Mutating a nanobody against a Pseudomonadota cupin

Target cupin sequence: MHEGLPTATASPTCRVLRASDPALAEQGVFYASGISAQTTGATGLSLHRVTIPPGGLARPHLHAAHETAIYALTGTSKVWYGAALEHHEVVAAGDFLYIPAGMPHQPYNDGAEPAVVLVARTDPNTQESVVLLPELDHLHG

Starting nanobody sequence: EVQLVESGGGLVQTGDSLRLSCAASGSGFSKLYNAWFRQAPGKQRELVARVTTSLSTEYADFAKVRFTISRDTAKQTVYLQMSSLRPEDTAVYYCAVEFIVWQYWGQGTQVTVSS

The predicted pose of the binder on its target:
């Protein structure tokens, strides 16, 4: 760690990522970029807005070294979790979900409306930490 | 809302060729993987072919010789060229978009191969 701040030419600074920025405002099936090493120079975290459309299903996966925190903005999503995806939860608007490092999970949206969540992770890179678990792909669908 | 519209299915005879198309609406198509899946009656949905953003491809064993996946990024369309069709290829064929862990399927198009 660090006692002092970087020099003025290398100092980190506050950044606002504007919703109107084409790179951030892009309407994708699943994903809008947010805070990461690539967008703001973040070193310890990322924060993204994920839209899970009706019928959206993640493959079973885990993040080996990183924790995930989720806040549900709108809609309802669901998640299977556990070594054999044996546990289930419903994540409604306003709910928080914590997923520890190494926990297999499979989020999805089987409702009629989009589910929009904020996803924070202790990985500053957008997607590098995903470990797919293909042996679990067909357990729930 | 995401929309994937499959077309090109139908009834064909053993040995025929068929080309399936999938038009995607929305922005960000160039950032997504595209795939075709199929589901025969009473069977689990299975991957047929996948194409990455860099145009690398992956095929199920049954498709490696007879099927070709391709994409046209400018038209936001993905294709599945199927040749030498067999009755066991009868299924609903689904277009899918994928981003890392996320998958979303269209409504599907029926392919029926008669003997």
């Amino acid at each position: 760690m660090h006692e002092g701040l970087p020099t003025a030419t290398a100092s980190p600074t506050c950044r606002v990522l504007r919703a109107s920025d084409p790179a951030l405002a892009e309407q994708g099936v699943f994903y809008a970029s947010g805070i990461s090493a690539q967008t703001t120079g973040a070193t310890g975290l990322s924060l993204h807005r994920v839209t899970i459309p009706p019928g959206g299903l993640a493959r079973p996966h885990l993040h080996a070294a990183h924790e995930t925190a989720i806040y549900a903005l709108t809609g309802t999503s669901k998640v299977w979790y556990g070594a054999a995806l044996e546990h289930h939860e419903v994540v409604a608007a306003g709910d928080f979900l914590y997923i520890p490092a190494g926990m297999p999970h499979q989020p999805y949206n089987d409702g009629a409306e989009p589910a929009v969540v904020l996803v924070a992770r202790t990985d500053p890179n957008t997607q590098e930490s995903v470990v797919l678990l293909p042996e679990l792909d067909h357990l729930h669908g | 809302e995401v929309q994937l519209v499959e077309s090109g299915g139908g009834l064909v005879q053993t040995g025929d060729s068929l080309r399936l198309s999938c038009a995607a609406s929305g922005s960000g198509f160039s950032k997504l993987y595209n795939a075709w899946f199929r589901q025969a009656p009473g069977k689990q949905r299975e991957l047929v072919a996948r194409v990455t953003t860099s145009l690398s491809t992956e095929y199920a064993d049954f498709a490696k010789v007879r099927f070709t996946i391709s994409r046209d990024t400018a038209k936001q369309t993905v294709y599945l060229q199927m040749s030498s069709l067999r009755p066991e290829d009868t299924a609903v064929y689904y277009c899918a978009v994928e981003f890392i862990v996320w998958q979303y399927w269209g409504q599907g198009t029926q392919v029926t191969v008669s003997s």

The site combined target strand residues, including V50, I52, G55 to A58, H61, P107 and V130, with loop residues such as E26 to Y31, P53, P54, R59 and Q127. The nanobody approached it mainly through CDR3, whose backbone hydrogen-bonded to target L57 and R59. All structures and binding outcomes here were computed, and none was measured.

Numbering is sequential along each chain rather than by an antibody scheme. Residues belong to the nanobody unless marked as the target's. The starting sequence was the initial working design, which stayed in place until a mutant was carried forward.

1. With W102→Y + Q103→W in CDR3, the nanobody was predicted to bind far less strongly than the working design. W102 had sat among target F30, V50, I52, L57, A58 and P107, a hydrophobic pocket suited to a broad indole ring. Q103 had paired its backbone with target L57 and rested against target R59. The mutant could not be placed reliably, so the smaller, more polar ring at 102 and the added bulk at 103 both remained suspects.

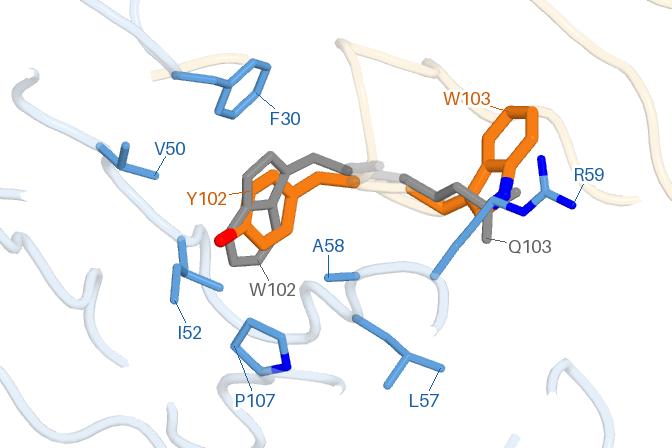
W102→Y + Q103→W near target F30, I52, L57 and R59, with old side chains gray, new ones orange and target residues blue. Here and below, any dashes link polar atoms that lie close in one sampled model; the description keeps to bonds found in a majority of the models.

2. After G28→Y + W102→F, in CDR1 and CDR3, the model showed a large loss in affinity and no trustworthy binding geometry. G28 had only grazed target Q27. Phenylalanine kept position 102 aromatic and nonpolar but may have underfilled the pocket. Replacing a glycine could also have distorted CDR1.

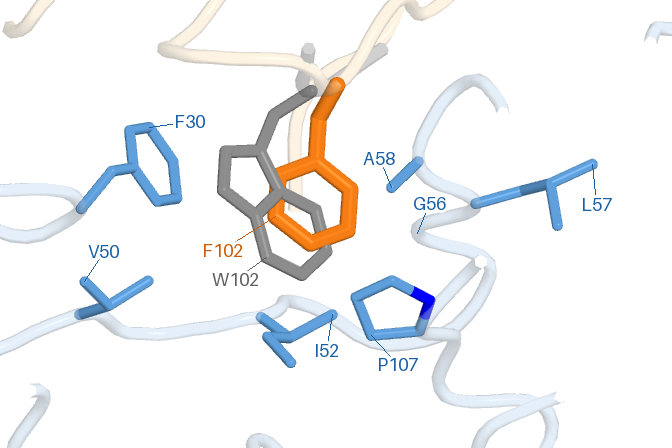
W102→F among target F30, V50, I52, L57 and P107.

3. K31→R + F99→G was flagged as probably looser than the working design. K31, in CDR1, had formed a salt bridge with target E26, whereas arginine only brushed that area despite its matching charge. In CDR3, glycine gave up the close fit of F99 against target F30 and Y31, leaving faint contact with target F30 and R59. A new backbone hydrogen bond from I100 to target R59 apparently did not compensate.

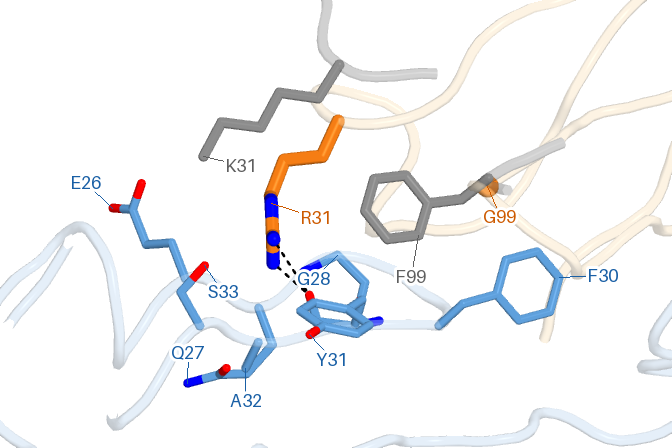
K31→R + F99→G beside target E26, Q27, F30 and Y31.

4. Given S27→K + K31→P in CDR1, the nanobody was expected to bind less strongly. S27 had hydrogen-bonded to the backbone of target Q27, but lysine merely skimmed target V29. Proline lost the link to target E26 and may have reshaped the loop. F29 gained contact with target V29, while Y104 left target G55 and W105 left target L57.

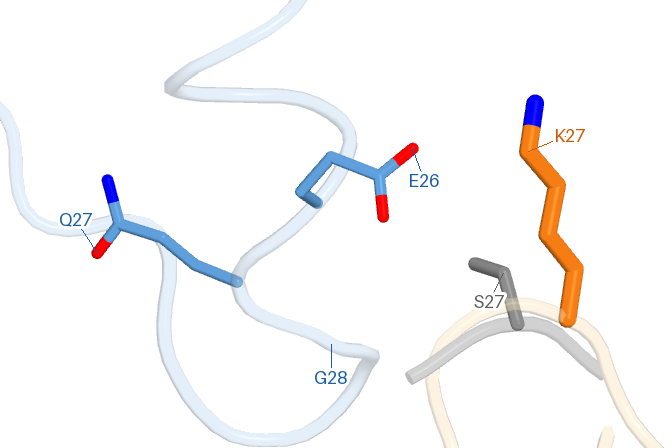
S27→K near target E26, Q27 and G28.

5. After Y33→D + I100→R, the model showed a gain in affinity, and this mutant became the working design. Position 33, in CDR1, had no lasting target contact as either residue. In CDR3, arginine lay against target Q127 as isoleucine had. The contacts did not explain the gain, particularly since the salt bridge from K31 to target E26 disappeared.

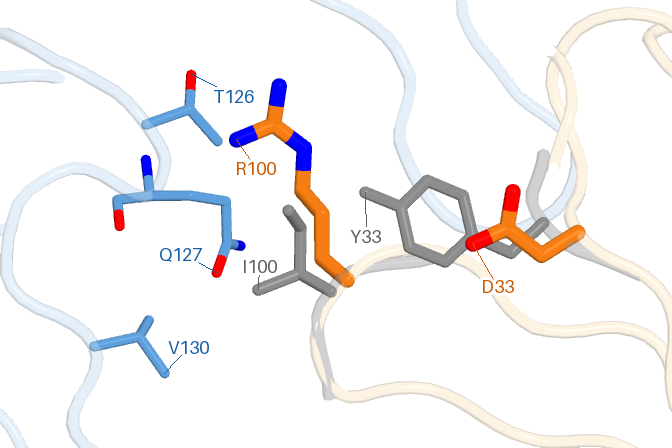
I100→R + Y33→D, shown with target T126, Q127 and V130.

6. F99→T + Y104→L in CDR3 was flagged as probably tighter, and both mutations were carried forward. Threonine kept target F30 but lost target Y31. Leucine stayed against target G55 and traded target P54 for P53, a small nonpolar surface that plausibly suited an aliphatic side chain. E1 reached target P54, and R100 gained a hydrogen bond to the backbone of target V130. These shifts came with lost contacts from W102 to target V50 and from W105 to target L57, so no single cause stood out.

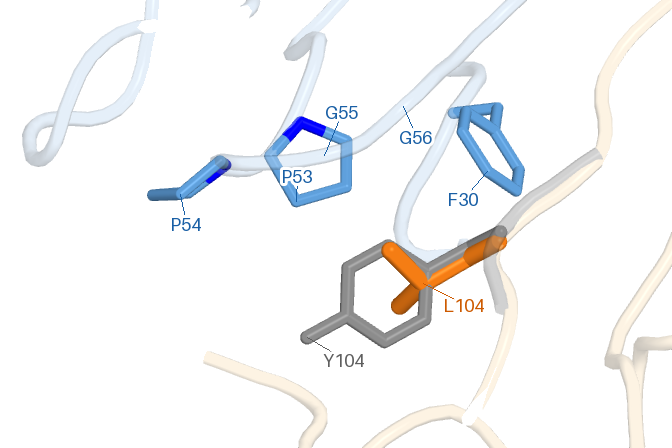
Y104→L beside target F30, P53, P54 and G55.

7. With R100→K + V101→I in CDR3, the nanobody was predicted to bind about as strongly as before, and the working design was kept. Lysine retained a backbone hydrogen bond to target R59 but touched target V130 without arginine's hydrogen bond there. Isoleucine preserved valine's backbone pairing with target R59 and its contacts with target A58 and V130, adding target H61. These conservative changes were either individually minor or offset each other.

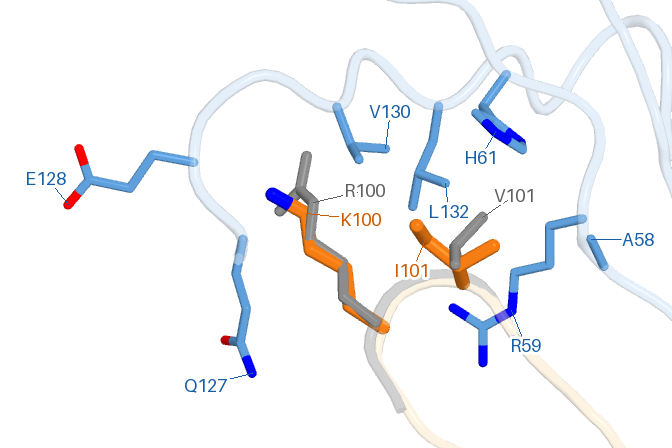
R100→K + V101→I near target A58, R59, H61 and V130.

8. After T99→M + R100→L in CDR3, computed affinity rose, and this mutant became the working design. Methionine reached both target F30 and Y31, where threonine had met only F30. Its flexible, sulfur-containing chain was a plausible match for those rings. Leucine rested against target Q127, giving up arginine's hydrogen bonds to target R59 and V130. L32 also met target F30, and W102 regained target V50 while leaving target G56. Better nonpolar packing may have outweighed the lost polar contacts.

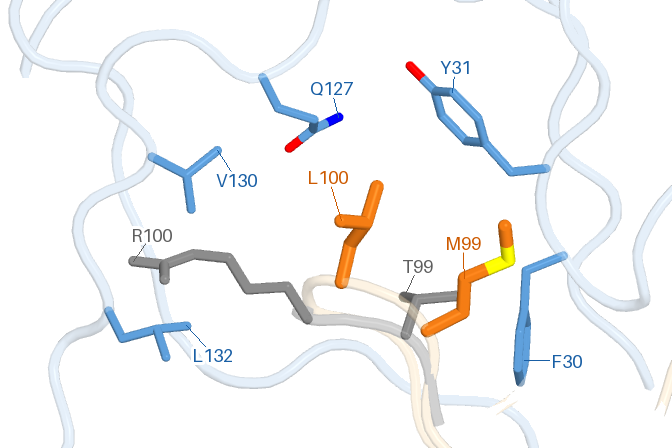
T99→M + R100→L with target F30, Y31, Q127 and V130.

9. W102→I + Q103→L in CDR3 was flagged as probably far looser. No dependable complex emerged to replace the one with W102 in the pocket and Q103 along target L57 and R59. Both new residues were hydrophobic, which suggested that hydrophobicity alone was insufficient here. Every replacement of W102 had now ended this way, although each came with a second mutation.

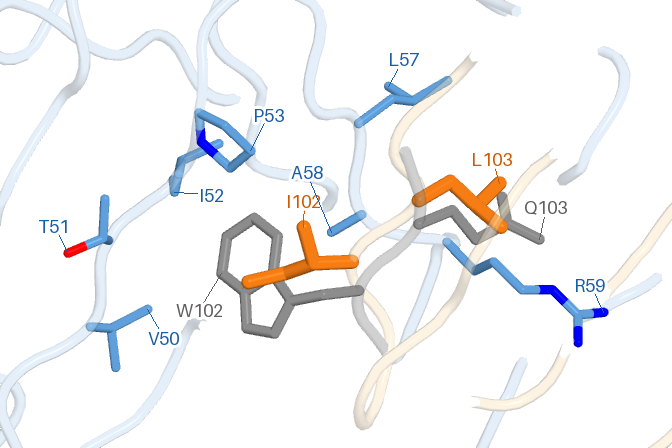
W102→I + Q103→L near target V50, I52, L57 and R59.

10. Given L100→T + V101→E in CDR3, the nanobody was expected to bind about as strongly as the working design, which was retained. Threonine touched target V130 in place of leucine's contact with target Q127. Glutamate kept valine's contacts with target A58, H61 and V130 and the backbone pairing with target R59, and added a hydrogen bond to target Y31. Position 101 could evidently accommodate a charge, perhaps because a polar partner was within reach.

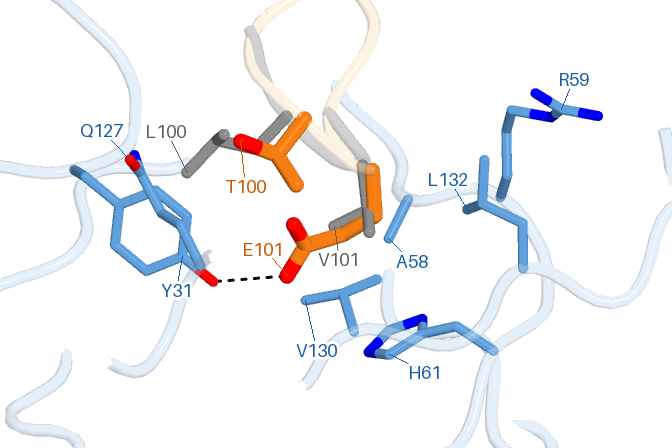
L100→T + V101→E among target Y31, R59, H61 and V130.

11. After E98→S + V101→I in CDR3, the model showed a large loss in affinity. E98 had made no stable target contact, and serine only grazed target F30. Isoleucine reproduced valine's contacts. Elsewhere, L104 left target P53, W102 met target G56, and R50 moved away from the like-charged target R59. These shifts hardly explained so large a drop. Since isoleucine had been tolerated in mutant 7, E98 may have supported the loop's shape or charge balance, though the backgrounds differed.

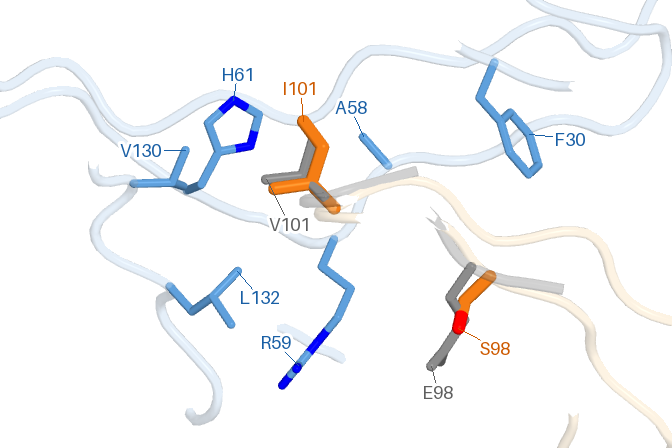
E98→S + V101→I near target F30, A58, H61 and V130.

12. Q103→S + L104→E in CDR3 was flagged as probably much looser. Serine still hydrogen-bonded to the backbone of target L57, but glutamine's backbone-to-backbone pairing and its contact with target R59 were gone. Glutamate stayed against target F30 and P53 and lost target G55. Weakened strand pairing and a carboxylate on a nonpolar patch were both plausible costs.

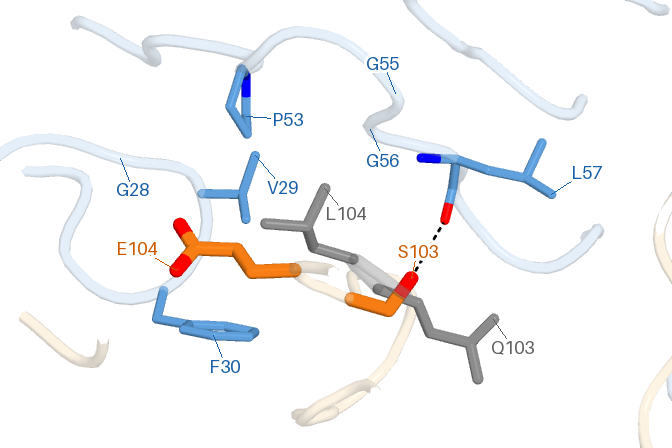
Q103→S + L104→E beside target F30, P53, G55 and L57.

13. With K31→S + L32→A in CDR1, the nanobody was predicted to bind less strongly. K31 had leaned on target E26, and L32 on target V29 and F30. Serine only brushed target G28 and V29, and alanine scarcely reached target V29. The shorter side chains probably left this loop poorly covered, even though W102 added contact with target G56.

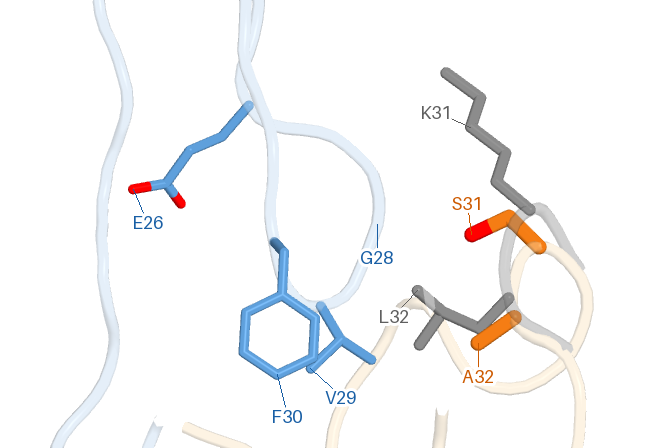
K31→S + L32→A near target E26, G28, V29 and F30.

14. After L55→G + L104→Y, computed affinity fell. Position 55, in CDR2, made no persistent target contact in either form. The restored CDR3 tyrosine touched target F30 and G55 but missed target P53, which leucine had reached. This agreed with mutant 6 in suggesting a preference for leucine, though an indirect effect of the glycine could not be excluded.

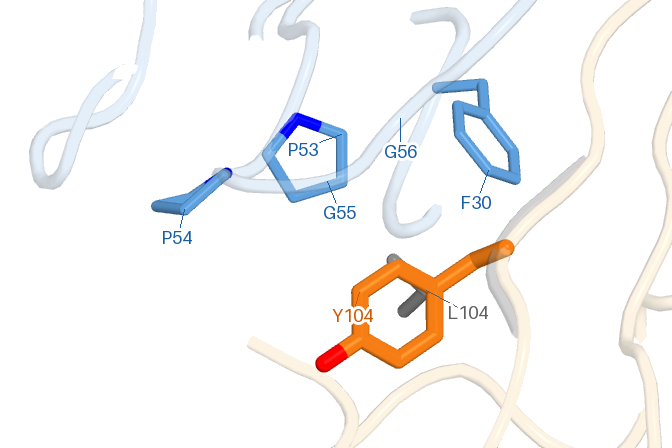
L104→Y beside target F30, P53, P54 and G55.

15. R50→L + L100→V was flagged as probably looser. R50, in CDR2, had sat near target R59, and leucine removed this apparent repulsion without making a contact of its own. In CDR3, valine met target Q127 as leucine had. The contacts did not account for the loss, but R50 may have helped support the nanobody's own loops.

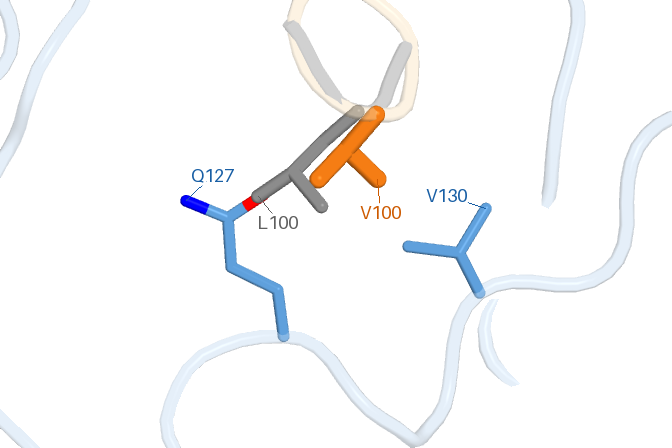
L100→V near target Q127 and V130.

16. Given M99→F + L100→F in CDR3, the nanobody was expected to bind about as strongly as the working design, which stayed in place. F99 covered target F30 and Y31 just as methionine had. F100 kept target Q127 and added target Y31 and T126. There was room for both rings, but the extra contact brought no predicted advantage.

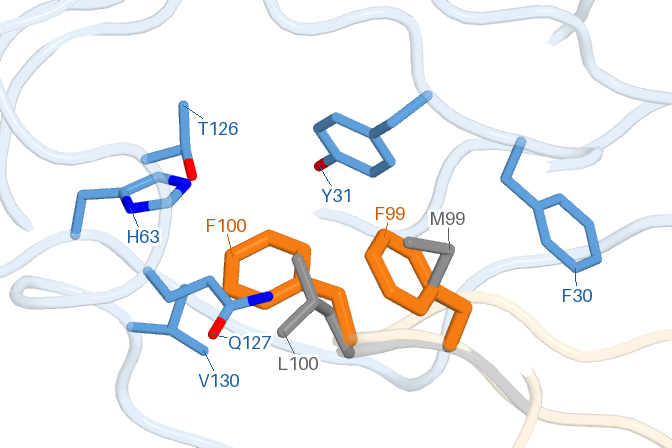
M99→F + L100→F with target F30, Y31, T126 and Q127.

17. After V101→L + L104→I in CDR3, the model showed a loss in affinity. L101 kept valine's contacts and backbone pairing. I104 held target F30 and P53 but lost target G55, while V2 left target V29 and W102 met target G56. Branching closer to the backbone may have fitted position 104 less well, although the two mutations were not separated.

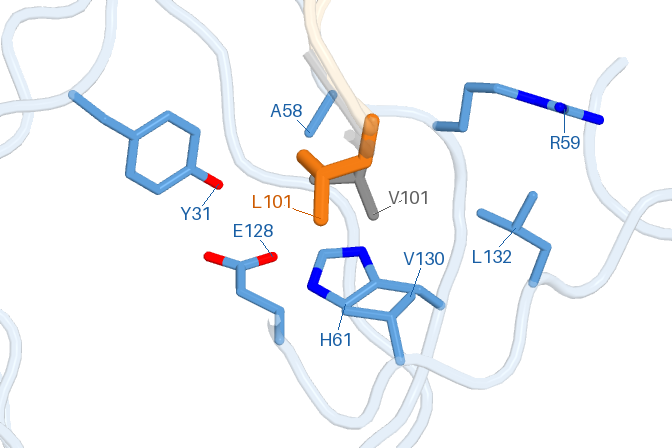
V101→L near target A58, R59, H61 and V130.

The best design overall was mutant 8, which differed from the start by Y33→D + F99→M + I100→L + Y104→L. It was predicted to bind far more strongly than the starting nanobody, with moderate confidence in the modelled interface. Beyond the CDRs, E1 touched target P54, V2 touched target V29, and Q44 hydrogen-bonded to target H138.

Final nanobody sequence: EVQLVESGGGLVQTGDSLRLSCAASGSGFSKLDNAWFRQAPGKQRELVARVTTSLSTEYADFAKVRFTISRDTAKQTVYLQMSSLRPEDTAVYYCAVEMLVWQLWGQGTQVTVSS

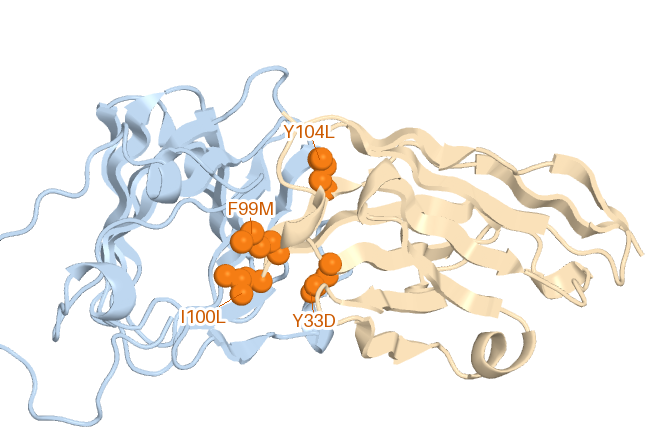
The final complex, with the target pale blue, the nanobody pale orange and side chains that differ from the start as orange spheres.

For this target, the predictions favored a CDR3 that placed tryptophan at 102 in the hydrophobic pocket, flanked by backbone pairing from V101 to target R59 and from Q103 to target L57. They favored leucine at 104 against target F30, P53 and G55, and methionine or phenylalanine at 99 against target F30 and Y31. Position 100 accepted varied chemistry, and 101 tolerated isoleucine or glutamate in some combinations. In CDR1, the long side chains of K31 and L32 appeared useful against target E26, V29 and F30. D33 was retained without a clear role.

The changes to avoid were replacing W102 or Q103, putting an acid at 104, stripping the side chain from 99, and shortening 31 and 32. E98 and R50 also seemed best kept despite making no obviously helpful target contact. Because every mutant carried two mutations, these preferences remained inferences from paired changes.